Interviewer: What stands out about this target's binding site?

Designer: A lone arginine on a strand, with acidic residues not far off. The target is a PqqD family protein from Streptomyces, and the site is mostly strands plus one loop leucine. The binder is a small helical protein of 89 residues. Every structure and every outcome we discuss comes from a prediction model; no assay has measured any of it.

Interviewer: Here are the two starting sequences.

Target: MGAKIQRSFDVRTDVATGSVLLVKGLDAYELDGVGAKVWTLCDGSNDVDQIADIVSSEYQVDRGVVLNDVTAFVASMLKAGLLEG
Starting binder, our first template: SSPPERIRQRVLEELRDPLAALEGEDRREFEREVQDTVDKLVRKLEGHLARAKGEGEKRRIVTLYERIARAVIETFIDMIRRRIEERAQ

Folding the sequences together gives this model.
């Protein structure tokens, strides 16, 4: 029953060159494929546990490993102001 | 021209018509904001290039800033469109 994670309204997503780039103001953050998937799931509907469930199921990776990675990813993105929750 | 100057010119060129659609103080306000943002973007690019360790890294940096510039252009276009819509109500 954790906070639902949502993308900040002032972040642009650029996929025109075949990679995902997030831009907030003049700062840029490049995402890998798993990071891009987590980003799409941060739509106000899911907490970190739910994101970990979806990602671990989709990629068939141990949930404990995914939960740790998603938690760290979301924490860093919250600190950077790219996510809210 | 240098990559920083090419990026400056691209942003200003892409925003010329959107800015011209604004009137009076709105136009002056956005022109100031665009210029300030472009100055900051160019300074960030120049700083990044100064720390680069070779031509390969410099090319990657320029490509990154071209993507940032596109995001800046799109953001200003959206903000300008919203301002015009507000005035039309």
């Amino acid at each position: 029953m954790g906070a639902k994670i949502q993308r900040s309204f002032d972040v642009r997503t650029d996929v025109a060159t075949g990679s995902v780039l997030l831009v907030k103001g003049l700062d840029a953050y490049e995402l890998d494929g798993v990071g891009a998937k987590v980003w799409t799931l941060c739509d106000g509907s899911n907490d970190v546990d739910q994101i970990a469930d979806i990602v671990s199921s989709e990629y068939q990776v141990d949930r404990g490993v995914v939960l740790n990675d998603v938690t760290a990813f979301v924490a860093s993105m919250l600190k950077a102001g790219l996510l809210e929750g | 021209s240098s990559p920083p100057e090419r990026i400056r010119q691209r942003v200003l060129e892409e925003l010329r018509d959107p800015l011209a659609a604004l009137e009076g103080e709105d136009r002056r306000e956005f022109e100031r904001e665009v210029q300030d943002t472009v100055d900051k973007l160019v300074r960030k690019l120049e700083g990044h290039l100064a720390r680069a360790k070779g031509e390969g890294e410099k090319r990657r940096i320029v490509t990154l800033y071209e993507r940032i510039a596109r995001a800046v252009i799109e953001t200003f276009i959206d903000m300008i469109r919203r301002r015009i819509e507000e005035r039309a109500q």

Designer: The arginine is the target's Arg12. In the starting model, the binder's third helix meets it with Glu74, Thr75 and Asp78. On the same helix, Arg67 and Arg70 form salt bridges with the target's Asp14. From helix 2, the binder's Leu41 and Lys44 pack on the target's loop residue Leu26, and Lys44 also pairs with its Asp27.

Interviewer: Take helix 3 first. Would the p.Arg67Met + p.Asp78Glu mutant hurt the binder's grip on the target?

Designer: Yes, it is predicted to weaken binding by a large margin, so the template stays. Arg67 has a salt bridge and a backbone hydrogen bond to the target's Asp14, a hydrogen bond to Ser19, and packing on Leu21. Asp78 has a salt bridge to Arg12. The mutant has no reliable modelled pose, so its new contacts can't be read. Glutamate keeps the charge at 78, while methionine can't replace arginine's charge, which may matter more, but the two edits came together.

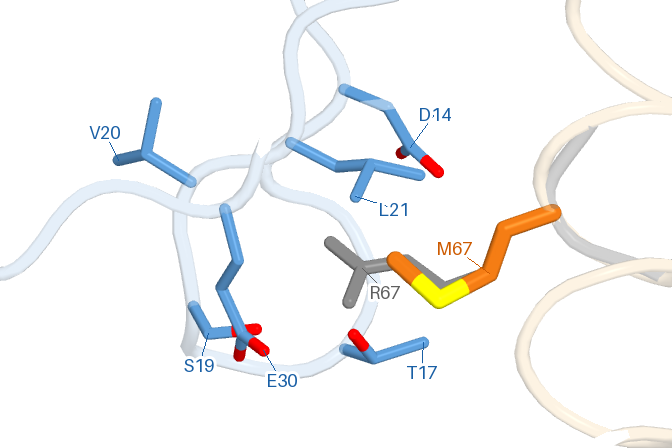
Close-up of p.Arg67Met laid onto the template's pose, with the old side chain gray, the new one orange and the target's Asp14, Ser19 and Leu21 among the residues in blue. Each close-up shows one of several predicted models, with close polar atoms joined by dashes; the text follows the consensus of the predictions, so the two can differ.

Interviewer: Is this binder improved by p.Lys40Arg + p.Leu41Glu + p.Arg67Leu + p.Asp78Glu, which spans helices 2 and 3?

Designer: It appears not; predicted binding is far worse, and the template is unchanged. Lys40 only grazes the target's Leu26, whereas Leu41 packs on it. Again the model settles on no trustworthy pose. Glutamate at 41 puts a charge where a greasy side chain met leucine, and leucine at 67 gives up a charge facing Asp14. Either could contribute; the mutant can't separate them.

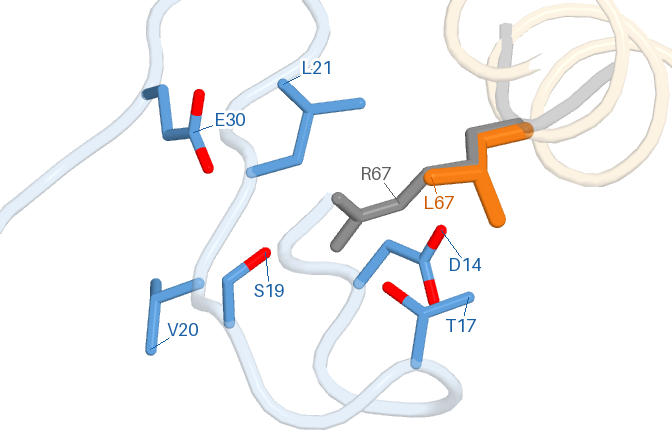
Close-up of p.Arg67Leu laid onto the template's pose, near the target's Asp14, Ser19 and Leu21.

Interviewer: If we make p.Ala71Val + p.Glu74Arg in the middle of helix 3, do we lose affinity?

Designer: No, we are predicted to gain it, and both edits enter the template. Ala71 packs on the target's Arg12 and Val23, and valine does the same with a larger side chain. Glu74 packs on Arg12 and bonds to it through its own backbone. Arg74 instead sits near Arg12 with like charge, but its side chain hydrogen-bonds to the backbone of the target's Thr13. Arg67 also picks up a salt bridge with Glu30. That new bonding may outweigh the repulsion, though the pair can't be split.

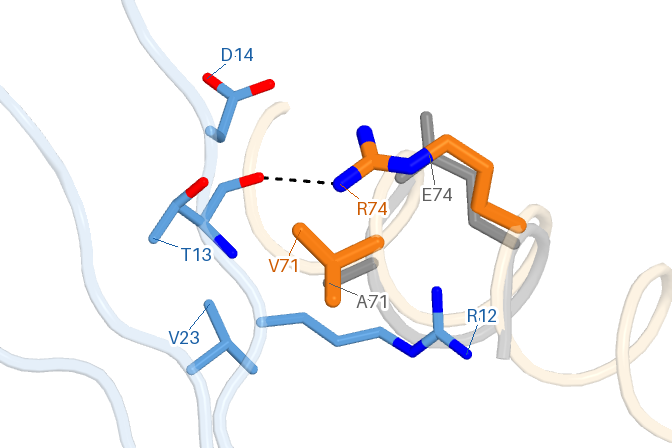
Close-up of p.Ala71Val and p.Glu74Arg beside the target's Arg12, Thr13, Asp14 and Val23.

Interviewer: If the binder carried p.Leu41Tyr + p.Arg70Lys, one edit on each helix, would its binding to the target get stronger?

Designer: No, it is expected to weaken instead, and badly, so the template stands. Tyr41 swaps leucine's packing on the target's Leu26 for hydrogen bonds to the backbone of Leu26 and Ala28. Lys70 keeps the positive charge but loses arginine's salt bridge with Asp14. Around them, Lys40 takes over the pairing with Asp27 from Lys44, Arg60 pairs with Glu30, and Leu64 moves from Leu21 to Glu30. The bulkier tyrosine may force that rearrangement, but neither edit can be blamed alone.

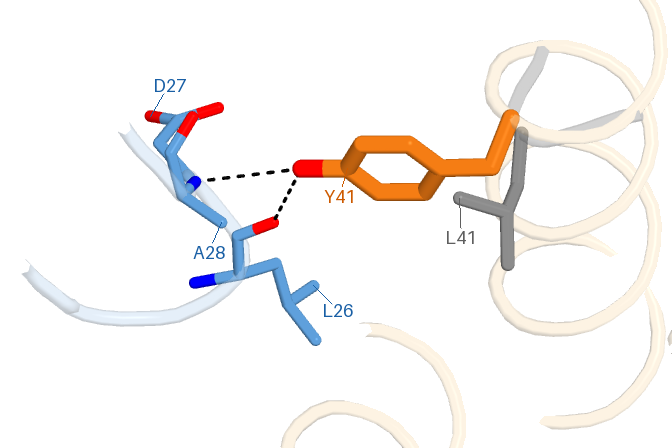
Close-up of p.Leu41Tyr, with the old binder laid onto the new pose, near the target's Leu26, Asp27 and Ala28.

Interviewer: Would p.Lys44Tyr + p.Val71Pro + p.Val72Arg + p.Arg74Met be a gain or a loss for binding to the target?

Designer: A loss, and a large one by prediction; the template is kept. Lys44 packs on the target's Leu26 and pairs with Asp27, Val71 packs on Arg12 and Val23, Val72 brushes Leu26, and Arg74 bonds to the backbone of Thr13. With all four changed, no pose can be relied on. Proline is a poor fit inside a helix, which could be part of the trouble, but four edits leave the cause open.

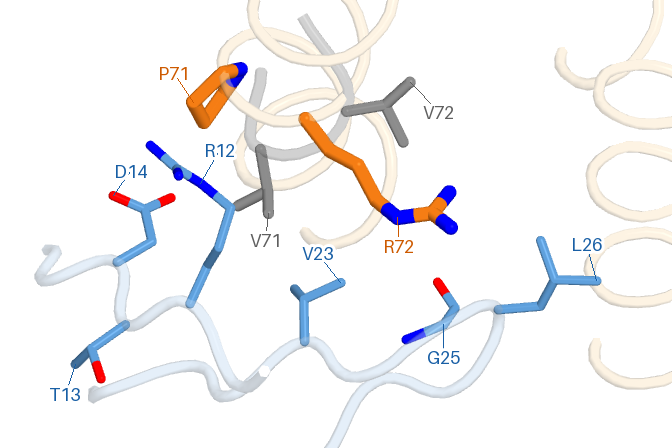
Close-up of p.Val71Pro and p.Val72Arg near the target's Arg12, Val23 and Leu26.

Interviewer: Can I order p.Thr75Asp, on the helix 3 face toward Arg12, without worrying about losing binding?

Designer: Yes, binding is predicted to improve, and the edit joins the template. Thr75 has a hydrogen bond to the target's Arg12. Asp75 packs on that arginine and forms a salt bridge with it, while Asp78 lets its own salt bridge go. This edit stands alone, so the gain belongs to it; a negative charge beside a positive one is the likely reason.

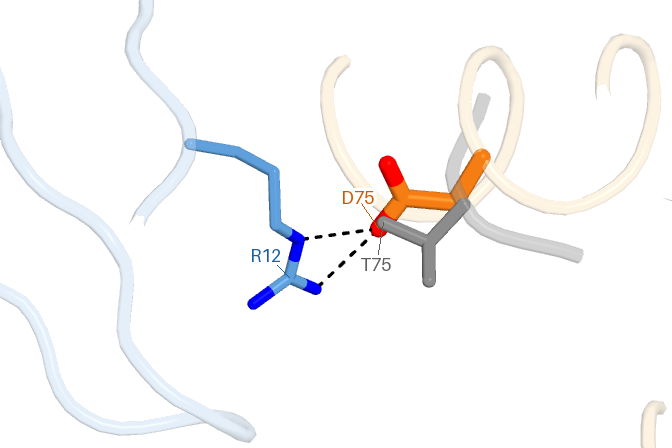
Close-up of p.Thr75Asp facing the target's Arg12.

Interviewer: Would the p.Lys40Glu + p.Lys44Met + p.Val71Ala + p.Asp75Thr mutant hurt the binder's grip on the target?

Designer: Yes, it is predicted to bind far more weakly, so nothing carries over. Glu40 does pack on the target's Leu26, which Lys40 only grazed. Met44 still packs there but drops the salt bridge with Asp27. Ala71 keeps Arg12 and Val23 but loses Asp14, and Thr75 merely grazes Arg12, though Asp78 pairs with it again. Two losses of charge pairing are a plausible cause, not a proven one.

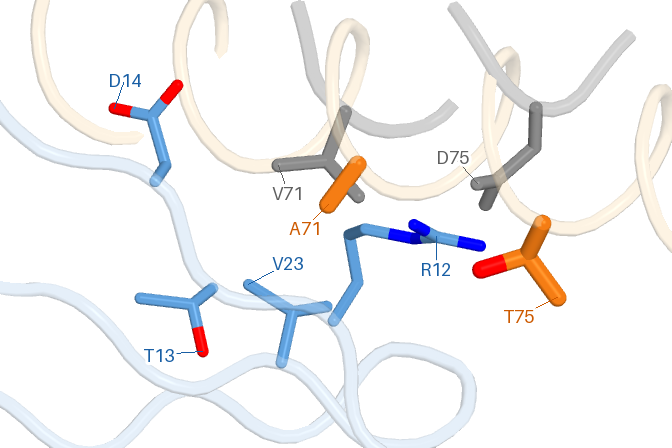
Close-up of p.Val71Ala and p.Asp75Thr near the target's Arg12, Asp14 and Val23.

Interviewer: Is this binder improved by p.Glu13Arg + p.Lys40Glu + p.His48Glu + p.Leu64Ile, with one edit on helix 1, two on helix 2 and one on helix 3?

Designer: It appears so in the predictions, and all four edits join the template. Positions 13 and 48 have no steady target contact before or after. Glu40 packs on the target's Leu26, and Ile68 now does too. Ile64 trades leucine's packing on Leu21 for light touches on Leu21, Ala28 and Glu30. The contacts don't fully explain the gain, and no single edit can claim it.

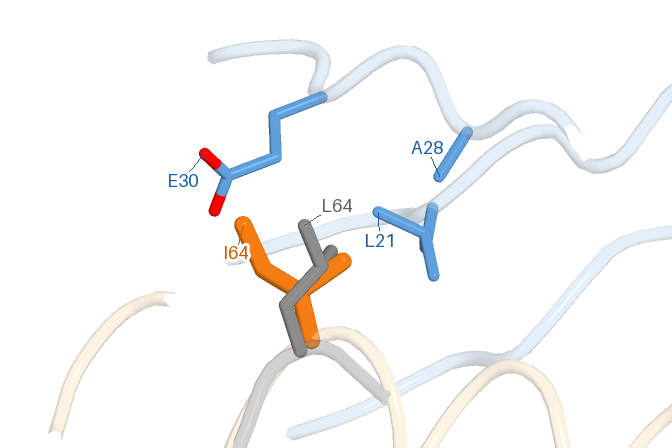
Close-up of p.Leu64Ile near the target's Leu21, Ala28 and Glu30.

Interviewer: If we make p.Lys44Ser on helix 2, do we lose affinity?

Designer: Yes, predicted affinity falls, and the template keeps its lysine. Lys44 packs on the target's Leu26 and pairs with Asp27; Ser44 reaches neither, and Ile68 loses its packing on Leu26 as well. Serine is short and uncharged, which probably explains it.

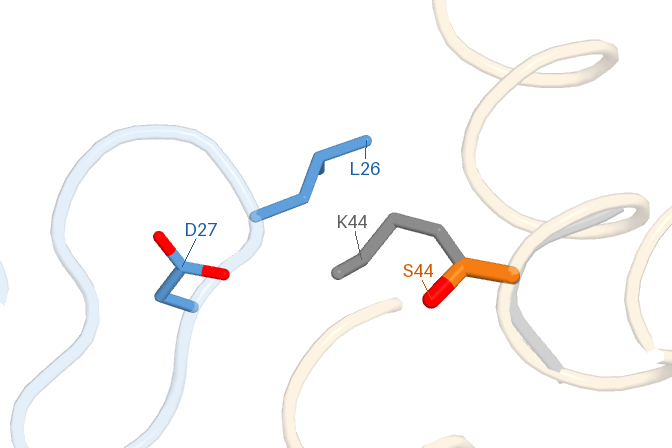
Close-up of p.Lys44Ser near the target's Leu26 and Asp27.

Interviewer: If the binder carried p.Arg67Pro, would its binding to the target get stronger?

Designer: No, it is predicted to weaken sharply instead, so Arg67 stays. Pro67 still packs on the target's Asp14 and Leu21, but the salt bridge and both hydrogen bonds vanish. Val71 and Asp75 also lose packing, on Asp14 and Arg12. The missing charge likely costs most, and proline's poor fit in a helix may add to it.

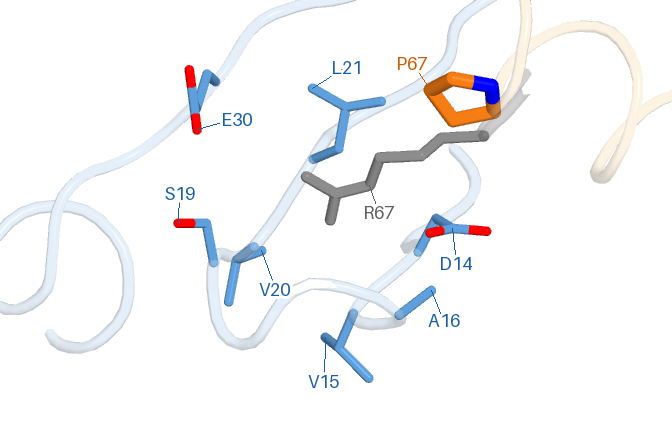
Close-up of p.Arg67Pro near the target's Asp14, Ser19 and Leu21.

Interviewer: Would p.Arg74Ala be a gain or a loss for binding to the target?

Designer: A loss, by prediction, and the template is unchanged. Arg74 hydrogen-bonds to the backbone of the target's Thr13. Ala74 has no steady contact, and neighbouring Val71 stops packing on Asp14. Alanine's small, nonpolar side chain can't make that hydrogen bond, so arginine seems to earn its place despite sitting near Arg12.

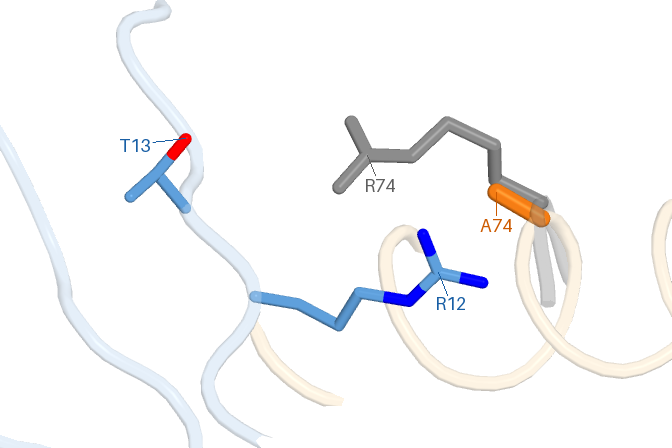
Close-up of p.Arg74Ala near the target's Arg12 and Thr13.

Interviewer: Can I order p.Arg67Tyr without worrying about losing binding?

Designer: No, binding likely drops, and the predicted drop is large; the template holds. Tyr67 packs on the target's Asp14, Leu21 and Val23, more surface than before, yet it has no salt bridge or hydrogen bond. Arg70 loses its salt bridge with Asp14, and Arg74 loses Thr13 and ends up near Arg12. An aromatic ring apparently can't stand in for the positive charge.

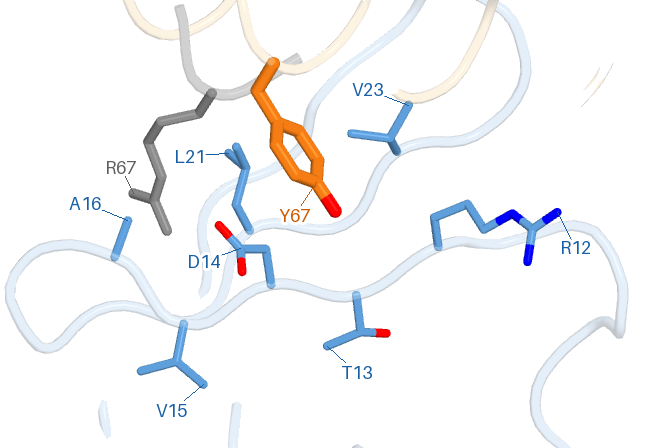
Close-up of p.Arg67Tyr near the target's Asp14, Leu21 and Val23.

Interviewer: Would the p.Lys44Arg + p.Ile64Ala mutant hurt the binder's grip on the target?

Designer: Yes, it is predicted to weaken binding greatly, so neither edit is kept. Arg44 retains both the packing on the target's Leu26 and the salt bridge with Asp27. Ala64 touches only Leu21, lightly, and Ile68 and Val71 lose packing on Leu26 and Asp14. Arg67 gains a salt bridge with Glu30, which doesn't rescue it. Alanine's smaller size is the likelier culprit, but the edits came as a pair.

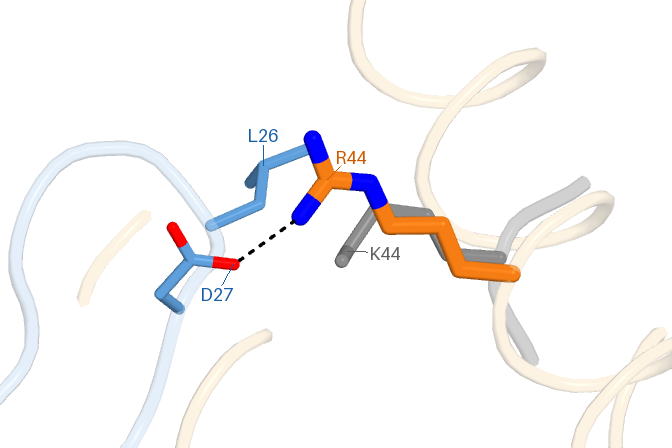
Close-up of p.Lys44Arg, from the mutant that also has p.Ile64Ala, near the target's Leu26 and Asp27.

Interviewer: Is this binder improved by p.Lys44Arg + p.Arg60Leu, the second edit being at the start of helix 3's contact face?

Designer: It appears not; predicted binding worsens, and the template remains. Arg44 again keeps both of lysine's contacts. Arg60 has a salt bridge with the target's Glu30, and Leu60 has no steady contact, although Arg67 pairs with Glu30 instead. Losing the charge at 60 is the more likely cause, without being isolated.

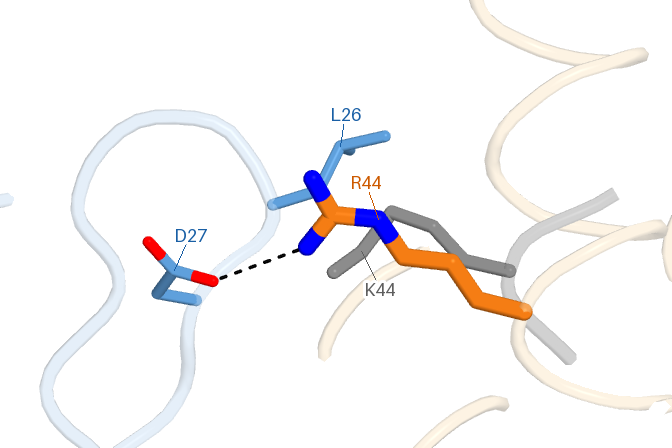
Close-up of p.Lys44Arg, from the mutant that also has p.Arg60Leu, near the target's Leu26 and Asp27.

Interviewer: If we make p.Lys44Ile + p.Ile64Met + p.Arg70Gln + p.Arg74Gly, do we lose affinity?

Designer: Yes, predicted affinity falls a long way, and the template is untouched. Ile44 still packs on the target's Leu26 but can't pair with Asp27. Met64 only grazes Leu21 and Ala28, Gln70 loses Asp14, and Gly74 merely brushes Arg12. The whole pose shifts, and Arg67, Ile68 and Val71 lose packing too. Three positive charges disappear from a site with several acids, a reasonable explanation that can't be pinned to one edit.

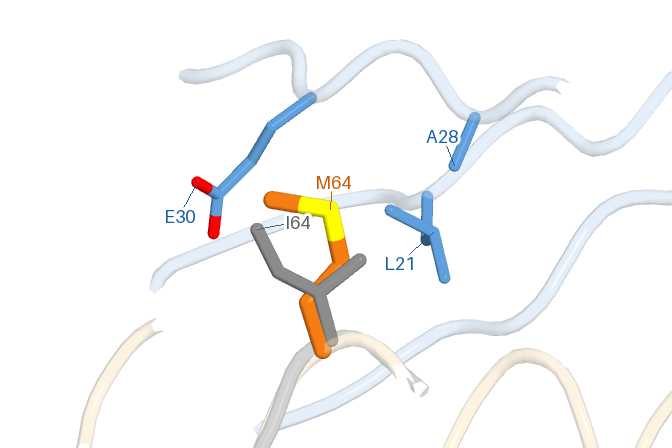
Close-up of p.Ile64Met near the target's Leu21, Ala28 and Glu30.

Interviewer: If the binder carried p.Glu40Pro + p.Arg74Pro, would its binding to the target get stronger?

Designer: No, it is predicted to weaken severely instead, and the template stays. Pro40 only skims the target's Leu26, where Glu40 packs, and Pro74 loses the bond to Thr13's backbone. Ile68 and Asp75 lose packing on Leu26 and Arg12. Two prolines within helices probably disturb them, though the edits aren't separated.

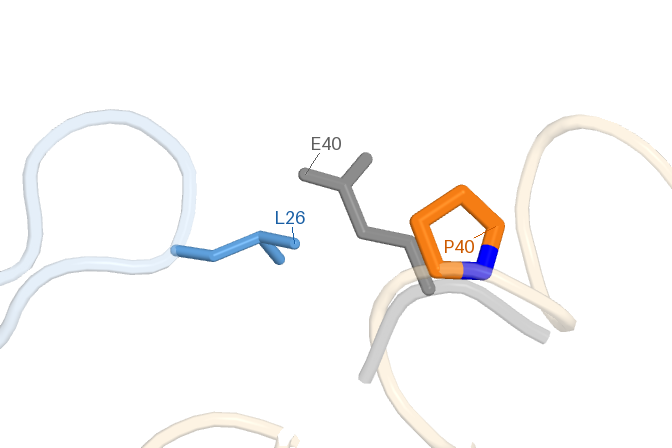
Close-up of p.Glu40Pro near the target's Leu26.

Interviewer: So which design comes out on top?

Designer: The template as it now stands, predicted to be far better than the start. It carries p.Glu13Arg, p.Lys40Glu, p.His48Glu, p.Leu64Ile, p.Ala71Val, p.Glu74Arg and p.Thr75Asp.

Best design: SSPPERIRQRVLRELRDPLAALEGEDRREFEREVQDTVDELVRKLEGELARAKGEGEKRRIVTIYERIARVVIRDFIDMIRRRIEERAQ

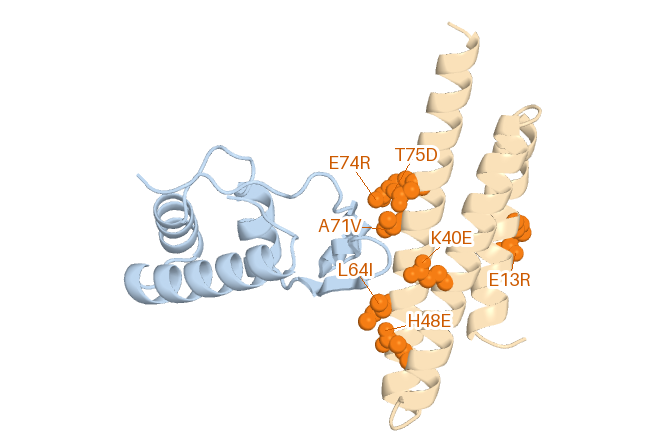
The whole final complex, target pale blue and binder pale orange, with the side chains that differ from the start as orange spheres.

Interviewer: What does this target want from a binder?

Designer: The predictions favor matching its charges. Position 67 is the clearest case: it wants arginine for the target's Asp14 and Ser19. Proline and tyrosine each fail there alone, and methionine and leucine fail in combinations. Arginine also looks right at 70 for Asp14 and at 60 for Glu30, though their replacements were only tried alongside other edits.

For the target's Arg12, aspartate at 75 is favored on its own evidence. At 74, arginine beats alanine by reaching Thr13's backbone. At 71, valine looks better than alanine, but never in isolation.

Around Leu26 and Asp27, position 44 needs a long side chain with a positive charge. Serine alone loses, and arginine keeps lysine's contacts without showing a gain. Leucine at 41 is the safe choice, since tyrosine and glutamate appear only in failing groups. Glutamate at 40 and isoleucine at 64 belong to a winning group, so their own worth is unproven.

What to avoid is proline within these helices, and greasy or small side chains where a charge is paired. Extra packing doesn't seem to make up for a lost salt bridge, as tyrosine at 67 suggests.